The target was the bacterial exodeoxyribonuclease 7 small subunit.

Target sequence: MPAKKLTFEKAVSRLEEIAEKLESGELPLEESLKIFKEGIELSRWCSQVLNQTESDIKKLVKLEGKKFKLEALDLEAEDEA

Starting antibody Fv, numbered sequentially along each chain: VH: QVQLVQSGAEVKKPGSSVKVSCKASGGSLSDYVVSWVRQAPGQGLEWMGWITPKYEWVNYAQKFQGRVIITADESSNTAYMELNSLKSEDTAVYYCAKATPNFYFGVGDDGEEVEEIWGQGTMVTVSS VL: DIVLTQTPLSLPVSLGDQASISCRSSQSLLDNNGINFLHWYLQKPGQSPKLLIYKASNRASGVPDRFSGSGSGTDFTLKISRVEAEDLGVYFCSQTFNPNSITFGAGTKLELK

This is the structural model for those sequences.
């Protein structure tokens, strides 16, 4: 059976499912421990995805700042005509 | 201590596929993340993807998305990497490596040890 | 992708020298918890890579204390206080800050003069 590609949406959906199963209190101990550990790993992975996303956003904000500065200079040059 | 033993060298034609195995001995792959990394002759290291064998979540480097399939069989303590549509530039040594999850997914850090071990490598040569 | 740039690419030494290798990242590898996701490996000729230092400064099990890592954010350094013959080989830095796009530096070859 092929492994499933992990995406942020699938990780969140699985975390919600894990929380619901653990809340029910109906799982045997061994199964509860297994899905709890899965939840920890998924939570850690999600956190790092968010850290990388924050870094990507910071790069975009910095680039837009440089772009705005260049556009302001162009507007000053055009006013000369 | 745990060792990772990979399948033997392979010679393949362009357009074919290869499947490399990686078996852990002296310990279990459960509770670890297994990565695949390749190294072309005289070149650096290139990550291909990882799998969590117990939960069967996988992710792939964008370069290999659509050509690589990483799987694991927890009962045989073996991970696999299959690379399809081989080209001459896929000639490389292919490594598996296993690590504790906190090496890859590192919010946490609870002062536990990080462990990371590599297999011996499998040479795959793609030529006509 | 996060690009890691190592300098120098070749480092000739005599046994007993101190050696220093730099790795620079195209973006910060420091997370919100103060952890740097930068690691160092040694690959000896004919062998697979072996983890030396993880998360910038932590020695992996069995690694001698003559190896040390330092740095944060974008600039990292591996130092060997007294090079021994078993230390010769290629050193790589690697980042796992993006767990879906792991990358490596091009390597630094530590070799005898």
């Amino acid at each position: 059976m092929p492994a499933k590609k992990l995406t942020f949406e699938k990780a969140v959906s699985r975390l919600e499912e894990i929380a619901e199963k653990l809340e029910s209190g109906e799982l045997p101990l061994e199964e509860s421990l297994k899905i709890f550990k899965e939840g920890i790993e998924l939570s850690r992975w999600c956190s790092q995805v968010l850290n990388q996303t924050e870094s990507d956003i910071k790069k975009l904000v910095k680039l837009e700042g440089k772009k705005f500065k260049l556009e302001a200079l162009d507007l000053e040059a055009e006013d000369e005509a | 201590q745990v060792q990772l033993v990979q399948s033997g060298a392979e010679v393949k034609k362009p357009g074919s596929s290869v499947k490399v195995s990686c078996k852990a001995s002296g310990g279990s792959l459960s509770d670890y993340v297994v990565s695949w990394v390749r190294q072309a002759p005289g070149q650096g290291l290139e990550w291909m993807g990882w799998i969590t064998p117990k939960y069967e979540w996988v992710n792939y480097a964008q370069k290999f998305q659509g050509r690589v399939i990483i799987t694991a069989d927890e009962s045989s303590n073996t991970a696999y990497m299959e690379l399809n549509s081989l080209k001459s530039e896929d000639t490389a040594v292919y490594y598996c490596a296993k690590a504790t999850p906190n090496f890859y997914f590192g919010v946490g850090d609870d002062g536990e040890e990080v462990e990371e071990i590599w297999g011996q490598g499998t040479m795959v040569t793609v030529s006509s | 992708d996060i690009v890691l740039t190592q300098t120098p690419l070749s480092l000739p030494v005599s046994l007993g020298d101190q050696a220093s290798i730099s790795c620079r990242s195209s973006q910060s590898l420091l997370d919100n918890n103060g952890i740097n996701f930068l690691h160092w490996y040694l690959q000896k000729p004919g062998q697979s890579p072996k983890l030396l230092i993880y998360k910038a400064s932590n020695r992996a099990s069995g690694v001698p204390d003559r190896f040390s890592g330092s740095g944060s954010g974008t600039d990292f350094t591996l130092k060997i206080s007294r090079v021994e013959a078993e230390d010769l080989g290629v050193y790589f830095c690697s980042q796992t800050f993006n767990p879906n796009s792991i990358t490596f530096g091009a390597g630094t070859k530590l070799e005898l003069k």

All structures here were computed rather than measured, so every effect on binding is a prediction.

## Round 1: Light 37

Changing light phenylalanine 37 to tyrosine ranked worse than the starting design, the first incumbent. The phenyl ring in CDR-L1 had rested against target Gln48. Tyrosine added only a hydroxyl, which may have been hard to accommodate, but the variant could not be placed reliably enough to tell.

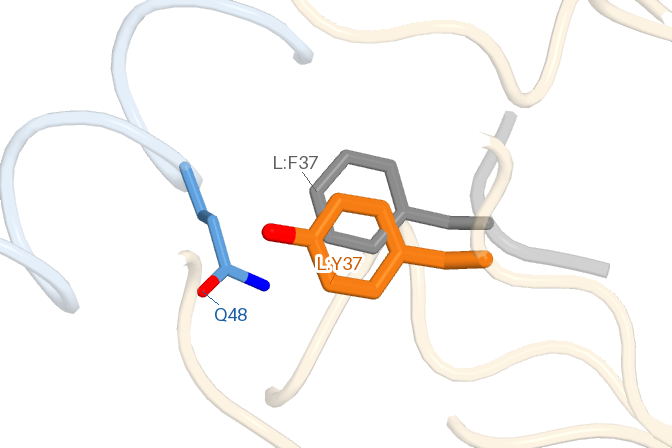
Light phenylalanine 37 to tyrosine is shown near target Gln48, with the old side chain gray, the new one orange and target residues blue. Throughout, dashed lines are the polar contacts of just the one model drawn; the description keeps to bonds found in a majority of the models.

## Round 2: Heavy 55

Heavy tyrosine 55 to phenylalanine was predicted to bind more weakly. Both rings lay against target Lys34, Lys37, Glu38 and Glu41, but only this CDR-H2 tyrosine hydrogen-bonded to the backbone of Lys34 and Glu38. Heavy Asn59 also lost its bond to the target Leu6 backbone. The hydroxyl probably helped seat the loop in this design.

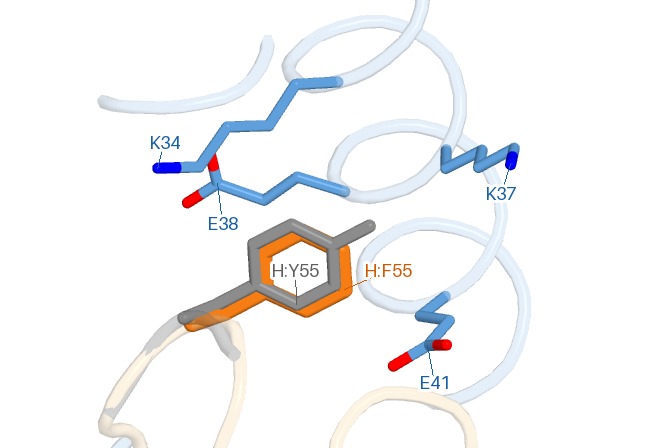
Heavy tyrosine 55 to phenylalanine is shown with target Lys34, Lys37, Glu38 and Glu41.

## Round 3: Heavy 58 and 105

Heavy valine 58 to tyrosine, together with heavy phenylalanine 105 to valine, produced a large predicted loss. Val58 had touched target Ala3 and formed backbone hydrogen bonds with Lys4 and Leu6, while Phe105 in CDR-H3 had covered target Arg44 and Trp45. The new arrangement was uncertain, and neither edit could be blamed alone.

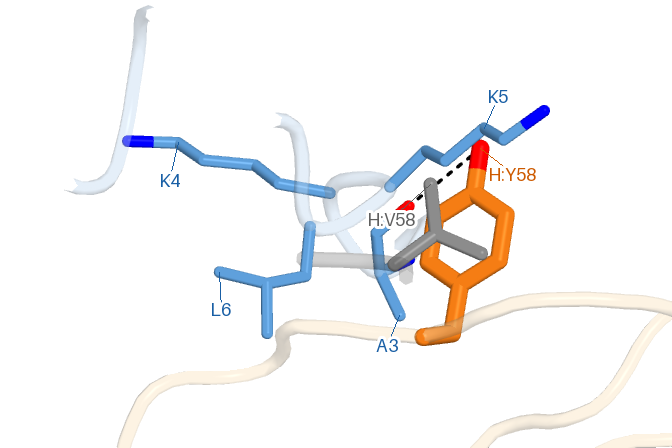
Heavy valine 58 to tyrosine is shown with target Ala3, Lys4, Lys5 and Leu6.

## Round 4: Heavy 106

With heavy glycine 106 changed to arginine, the design ranked far worse. The glycine backbone had hydrogen-bonded to target Gln48, and the variant had no dependable binding geometry. Glycine takes little room and permits unusual backbone angles, either of which this part of CDR-H3 may have needed.

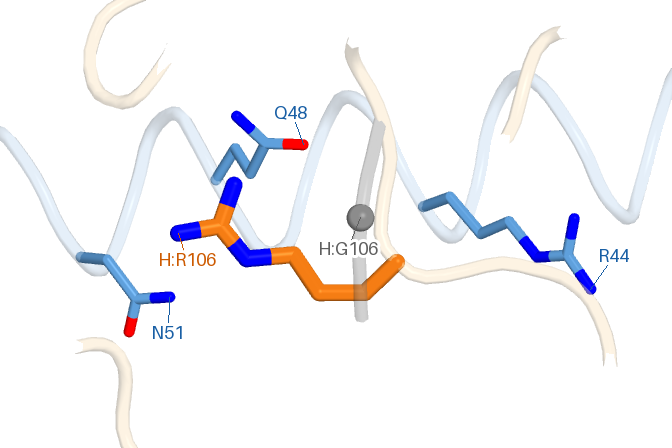
Heavy glycine 106 to arginine is overlaid on the earlier pose, beside target Arg44, Gln48 and Asn51.

## Round 5: Heavy 101

A large predicted loss followed the edit of heavy proline 101 to methionine. Proline had sat against target Glu41, whereas the variant's placement was unresolved. A flexible, nonpolar chain may have been a poor neighbor for that acidic residue.

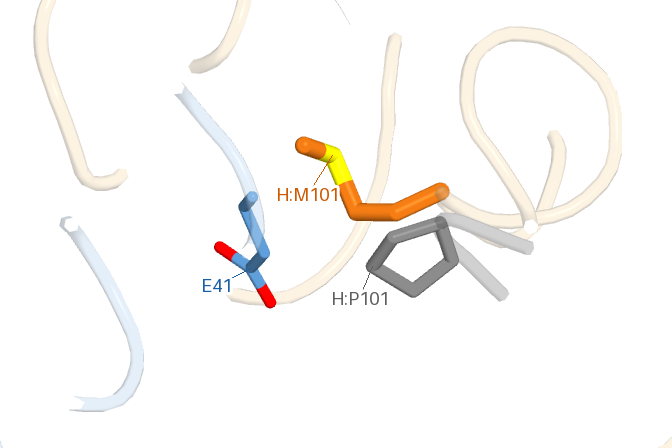
Heavy proline 101 to methionine is shown beside target Glu41.

## Round 6: Light 100

Light asparagine 100 to methionine was predicted to bind far more weakly. This CDR-L3 asparagine had both touched and hydrogen-bonded to target Trp45. Methionine lacks the amide for such a bond, a plausible cost, though no trustworthy model of the complex emerged.

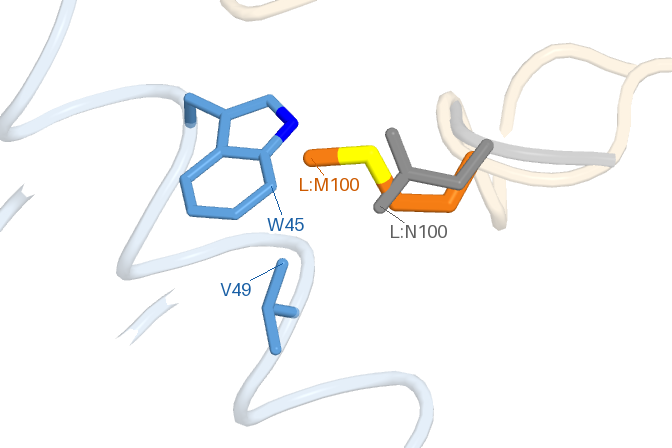
Light asparagine 100 to methionine is superimposed on the earlier pose, near target Trp45 and Val49.

## Round 7: Light 31

Replacing light aspartate 31 with tryptophan ranked far worse. Aspartate had only grazed target Asn51, and the variant could not be docked with confidence. So marginal a contact did not explain the result; the bulky indole may have disturbed CDR-L1.

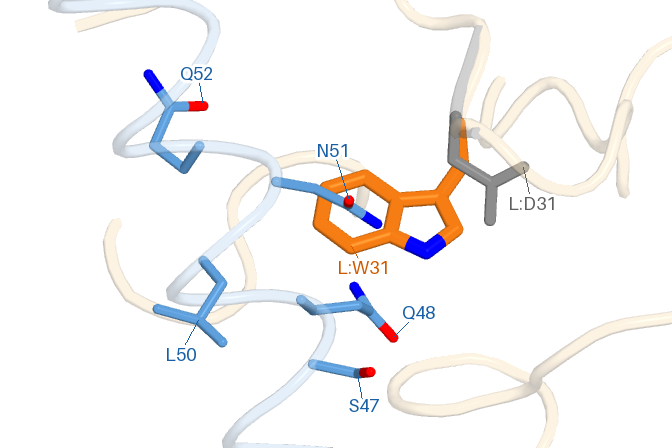
Light aspartate 31 to tryptophan is laid over the earlier pose, with target Ser47, Gln48, Leu50, Asn51 and Gln52.

## Round 8: Heavy 56 and 58

Heavy glutamate 56 to lysine and heavy valine 58 to tryptophan gave a predicted gain, and the pair became the incumbent. Lys56 kept glutamate's contact with target Ala3 and backbone bond to Lys4. Trp58 preserved the backbone bonds to target Lys4 and Leu6 while spreading its contact from Ala3 to Lys4 and Lys5. Heavy Ile51 lost target Ala3, and heavy Gln65 lost its bond to target Lys5.

Broader coverage of the target's N-terminal loop may have outweighed those losses, since an indole can lie along lysine's hydrocarbon stem. Neither edit was tested alone, however.

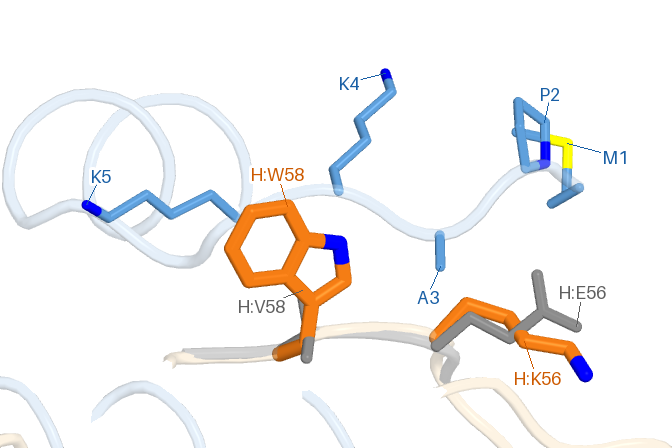
Heavy valine 58 to tryptophan and glutamate 56 to lysine are shown with target Met1, Pro2, Ala3, Lys4 and Lys5.

## Round 9: Heavy 58 and 112

The combination of heavy tryptophan 58 to glutamine and heavy glutamate 112 to aspartate ranked far worse than the new incumbent. Trp58 had covered target Ala3 through Lys5, while Glu112 had made no persistent target contact. Losing the indole was the likelier cause, but the pose was unreliable and an indirect effect of Asp112 remained possible.

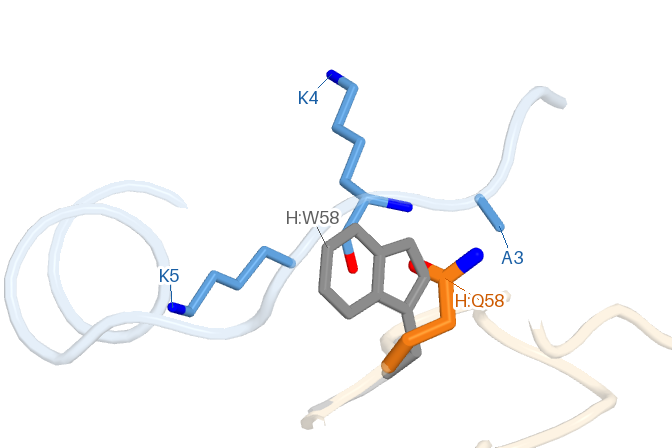
Heavy tryptophan 58 to glutamine is overlaid on the earlier pose, beside target Ala3, Lys4 and Lys5.

## Round 10: Light 98

Light asparagine 98 to serine brought a predicted loss. Asparagine had leaned against target Gln52. The shorter serine hydrogen-bonded to it instead, while light Gln27 lost its own bond to Gln52. The new bond thus appeared to be a trade that did not repay the lost packing.

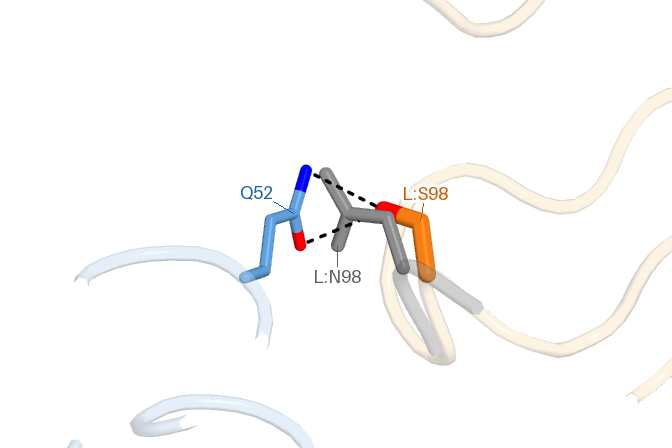
Light asparagine 98 to serine is shown beside target Gln52.

## Round 11: Light 96 and 98

Pairing light threonine 96 to leucine with light asparagine 98 to serine also ranked worse than the incumbent. The backbone bond from position 96 to target Gln48 faded to a glancing contact, and Ser98 hardly reached target Gln52. Light Gln27 lost both its bond to target Gln52 and its packing against Lys59. Together these changes suggested a loosened polar network.

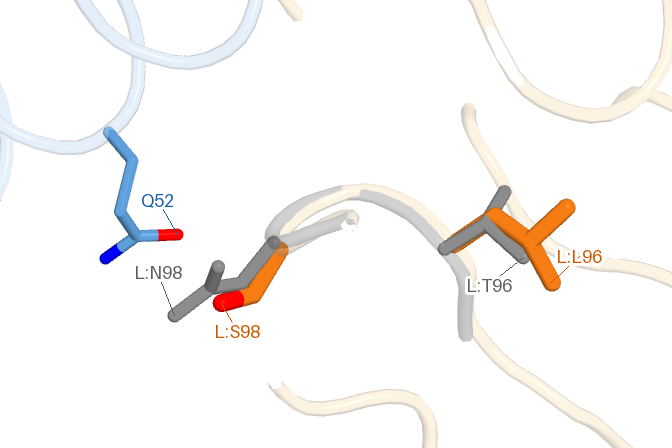
Light threonine 96 to leucine and asparagine 98 to serine are shown with target Gln52.

## Round 12: Heavy 33

Heavy valine 33 to threonine was predicted to bind more tightly and was carried forward. Neither side chain at this CDR-H1 position touched the target consistently. Elsewhere, heavy Tyr55 lost its bond to the target Lys34 backbone, and both it and heavy Pro101 lost contact with target Glu41. The contacts did not explain the gain; swapping a methyl for a hydroxyl may have acted within the antibody.

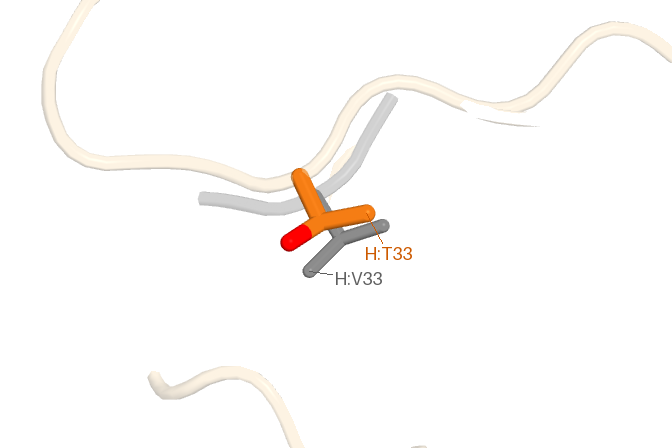
Heavy valine 33 to threonine is shown, with no target residue close enough to draw.

## Round 13: Heavy 57 and 106, light 31

Heavy tryptophan 57 to asparagine, heavy glycine 106 to proline and light aspartate 31 to lysine together caused a large predicted loss. Trp57 had spanned target Lys4, Lys5, Leu6, Lys10, Arg14 and Leu42 and hydrogen-bonded to Glu38, a reach asparagine could hardly match. Proline would have stiffened the backbone that bonded to target Gln48, while Asp31 had merely brushed target Asn51. No credible pose emerged, and the effects could not be separated.

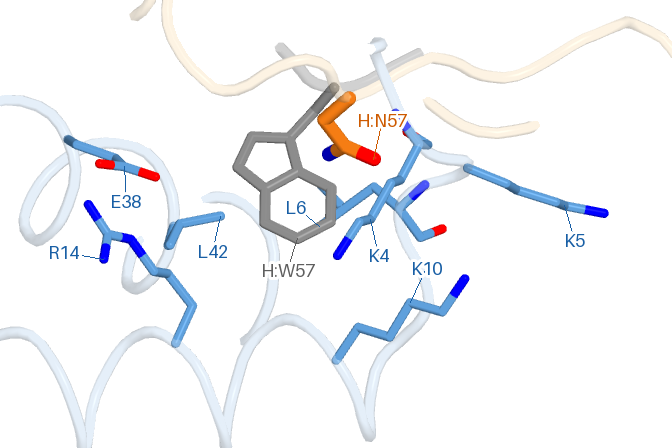
Heavy tryptophan 57 to asparagine is superimposed on the earlier pose, with target Lys4, Lys5, Leu6, Lys10, Arg14, Glu38 and Leu42.

## Round 14: Heavy 54, 55 and 106

Changing heavy lysine 54 to alanine, tyrosine 55 to arginine and glycine 106 to aspartate ranked far worse. Ala54 no longer reached target Lys34. Arg55 kept target Glu38 and gained a salt bridge to Glu41, but gave up Lys37. Asp106 lost the bond to target Gln48 and only skimmed Arg44.

Although heavy Pro101 regained target Glu41, heavy Trp57 lost target Arg14, Glu38 and Leu42. The salt bridge apparently could not offset such widespread disruption.

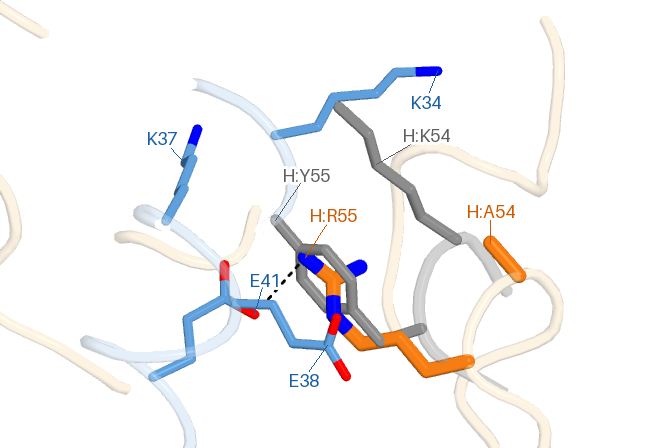
Heavy tyrosine 55 to arginine and lysine 54 to alanine are shown with target Lys34, Lys37, Glu38 and Glu41.

## Round 15: Heavy 56, 58 and 108

A design with heavy lysine 56 to glycine, tryptophan 58 to valine and glycine 108 to asparagine was predicted to bind more weakly. The backbone pairing with target Lys4 and Leu6 survived. However, Gly56 lost target Ala3, Val58 lacked tryptophan's packing against Lys4 and bond to the Ala3 backbone, and heavy Trp57 lost target Lys5. Position 108 gave up a faint contact with target Arg44, while heavy Pro101 recovered target Glu41. Thinner coverage of the N-terminal loop was a plausible cause.

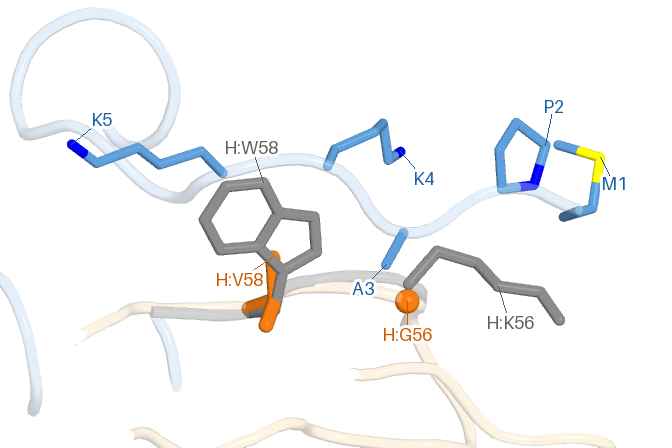
Heavy tryptophan 58 to valine and lysine 56 to glycine are shown with target Met1, Pro2, Ala3, Lys4 and Lys5.

## Round 16: Heavy 54 and 101, light 32

Heavy lysine 54 to isoleucine, heavy proline 101 to histidine and light asparagine 32 to arginine ranked better and formed the new incumbent. Ile54 kept the contact with target Lys34 while removing a like charge. Arg32 exchanged hydrogen bonds to target Asn51 and Glu54 for a salt bridge with Glu54.

Where Pro101 had lacked a stable contact, His101 lightly touched target Glu41 and Arg44, and CDR-H3 seemed to resettle. Heavy Asn102 gained target Glu41, and heavy Phe103 gained Glu41 and Leu42. Meanwhile heavy Trp57, Phe105 and Gly106 lost target Leu42, Trp45 and Gln48, respectively. Better charge matching and repacking may both have helped, but no edit was isolated.

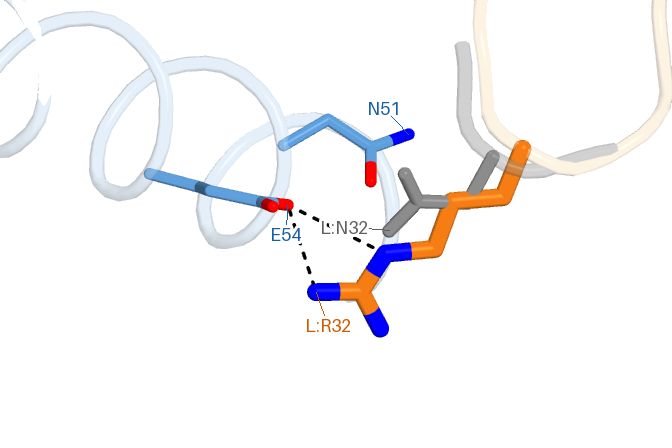
Light asparagine 32 to arginine is shown with target Asn51 and Glu54.

## The resulting design

The round 16 design was the best overall, ranking far better than the start with a confidently modeled interface. It carried heavy Thr33, Ile54, Lys56, Trp58 and His101, plus light Arg32.

Final sequences: VH: QVQLVQSGAEVKKPGSSVKVSCKASGGSLSDYTVSWVRQAPGQGLEWMGWITPIYKWWNYAQKFQGRVIITADESSNTAYMELNSLKSEDTAVYYCAKATHNFYFGVGDDGEEVEEIWGQGTMVTVSS VL: DIVLTQTPLSLPVSLGDQASISCRSSQSLLDRNGINFLHWYLQKPGQSPKLLIYKASNRASGVPDRFSGSGSGTDFTLKISRVEAEDLGVYFCSQTFNPNSITFGAGTKLELK

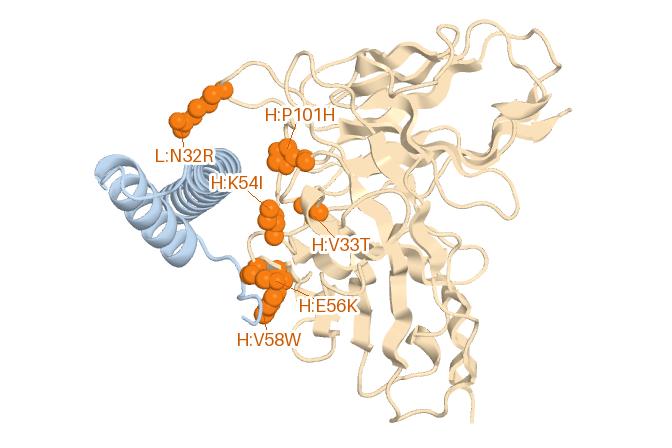
The whole final complex is shown with the target pale blue, the binder pale orange and side chains that differ from the start as orange spheres.

## What the target wanted

The predictions favored CDR-H2 backbone pairing with the target's N-terminal loop, reinforced by tryptophans at heavy 57 and 58. Along the target's helices, they favored heavy Ile54 and Tyr55 against Lys34, heavy Phe103 against Glu41 and Leu42, and opposite charges, with heavy Asp109 at Arg44 and light Arg32 at Glu54. Target Gln48 was held by heavy Tyr104, light Phe37 and the CDR-L3 backbone, while the amides of light Gln27 and Asn98 suited target Gln52. Threonine was preferred to valine at heavy 33, despite making no steady contact.

The predictions argued against phenylalanine at heavy 55, tyrosine at light 37, serine at light 98, tryptophan at light 31, and methionine at heavy 101 or light 100. Every design that shrank heavy Trp57 or Trp58, or replaced heavy Gly106, ranked worse, though mostly with other edits present. A new hydrogen bond or salt bridge was not enough by itself, and had to be weighed against the contacts lost around it.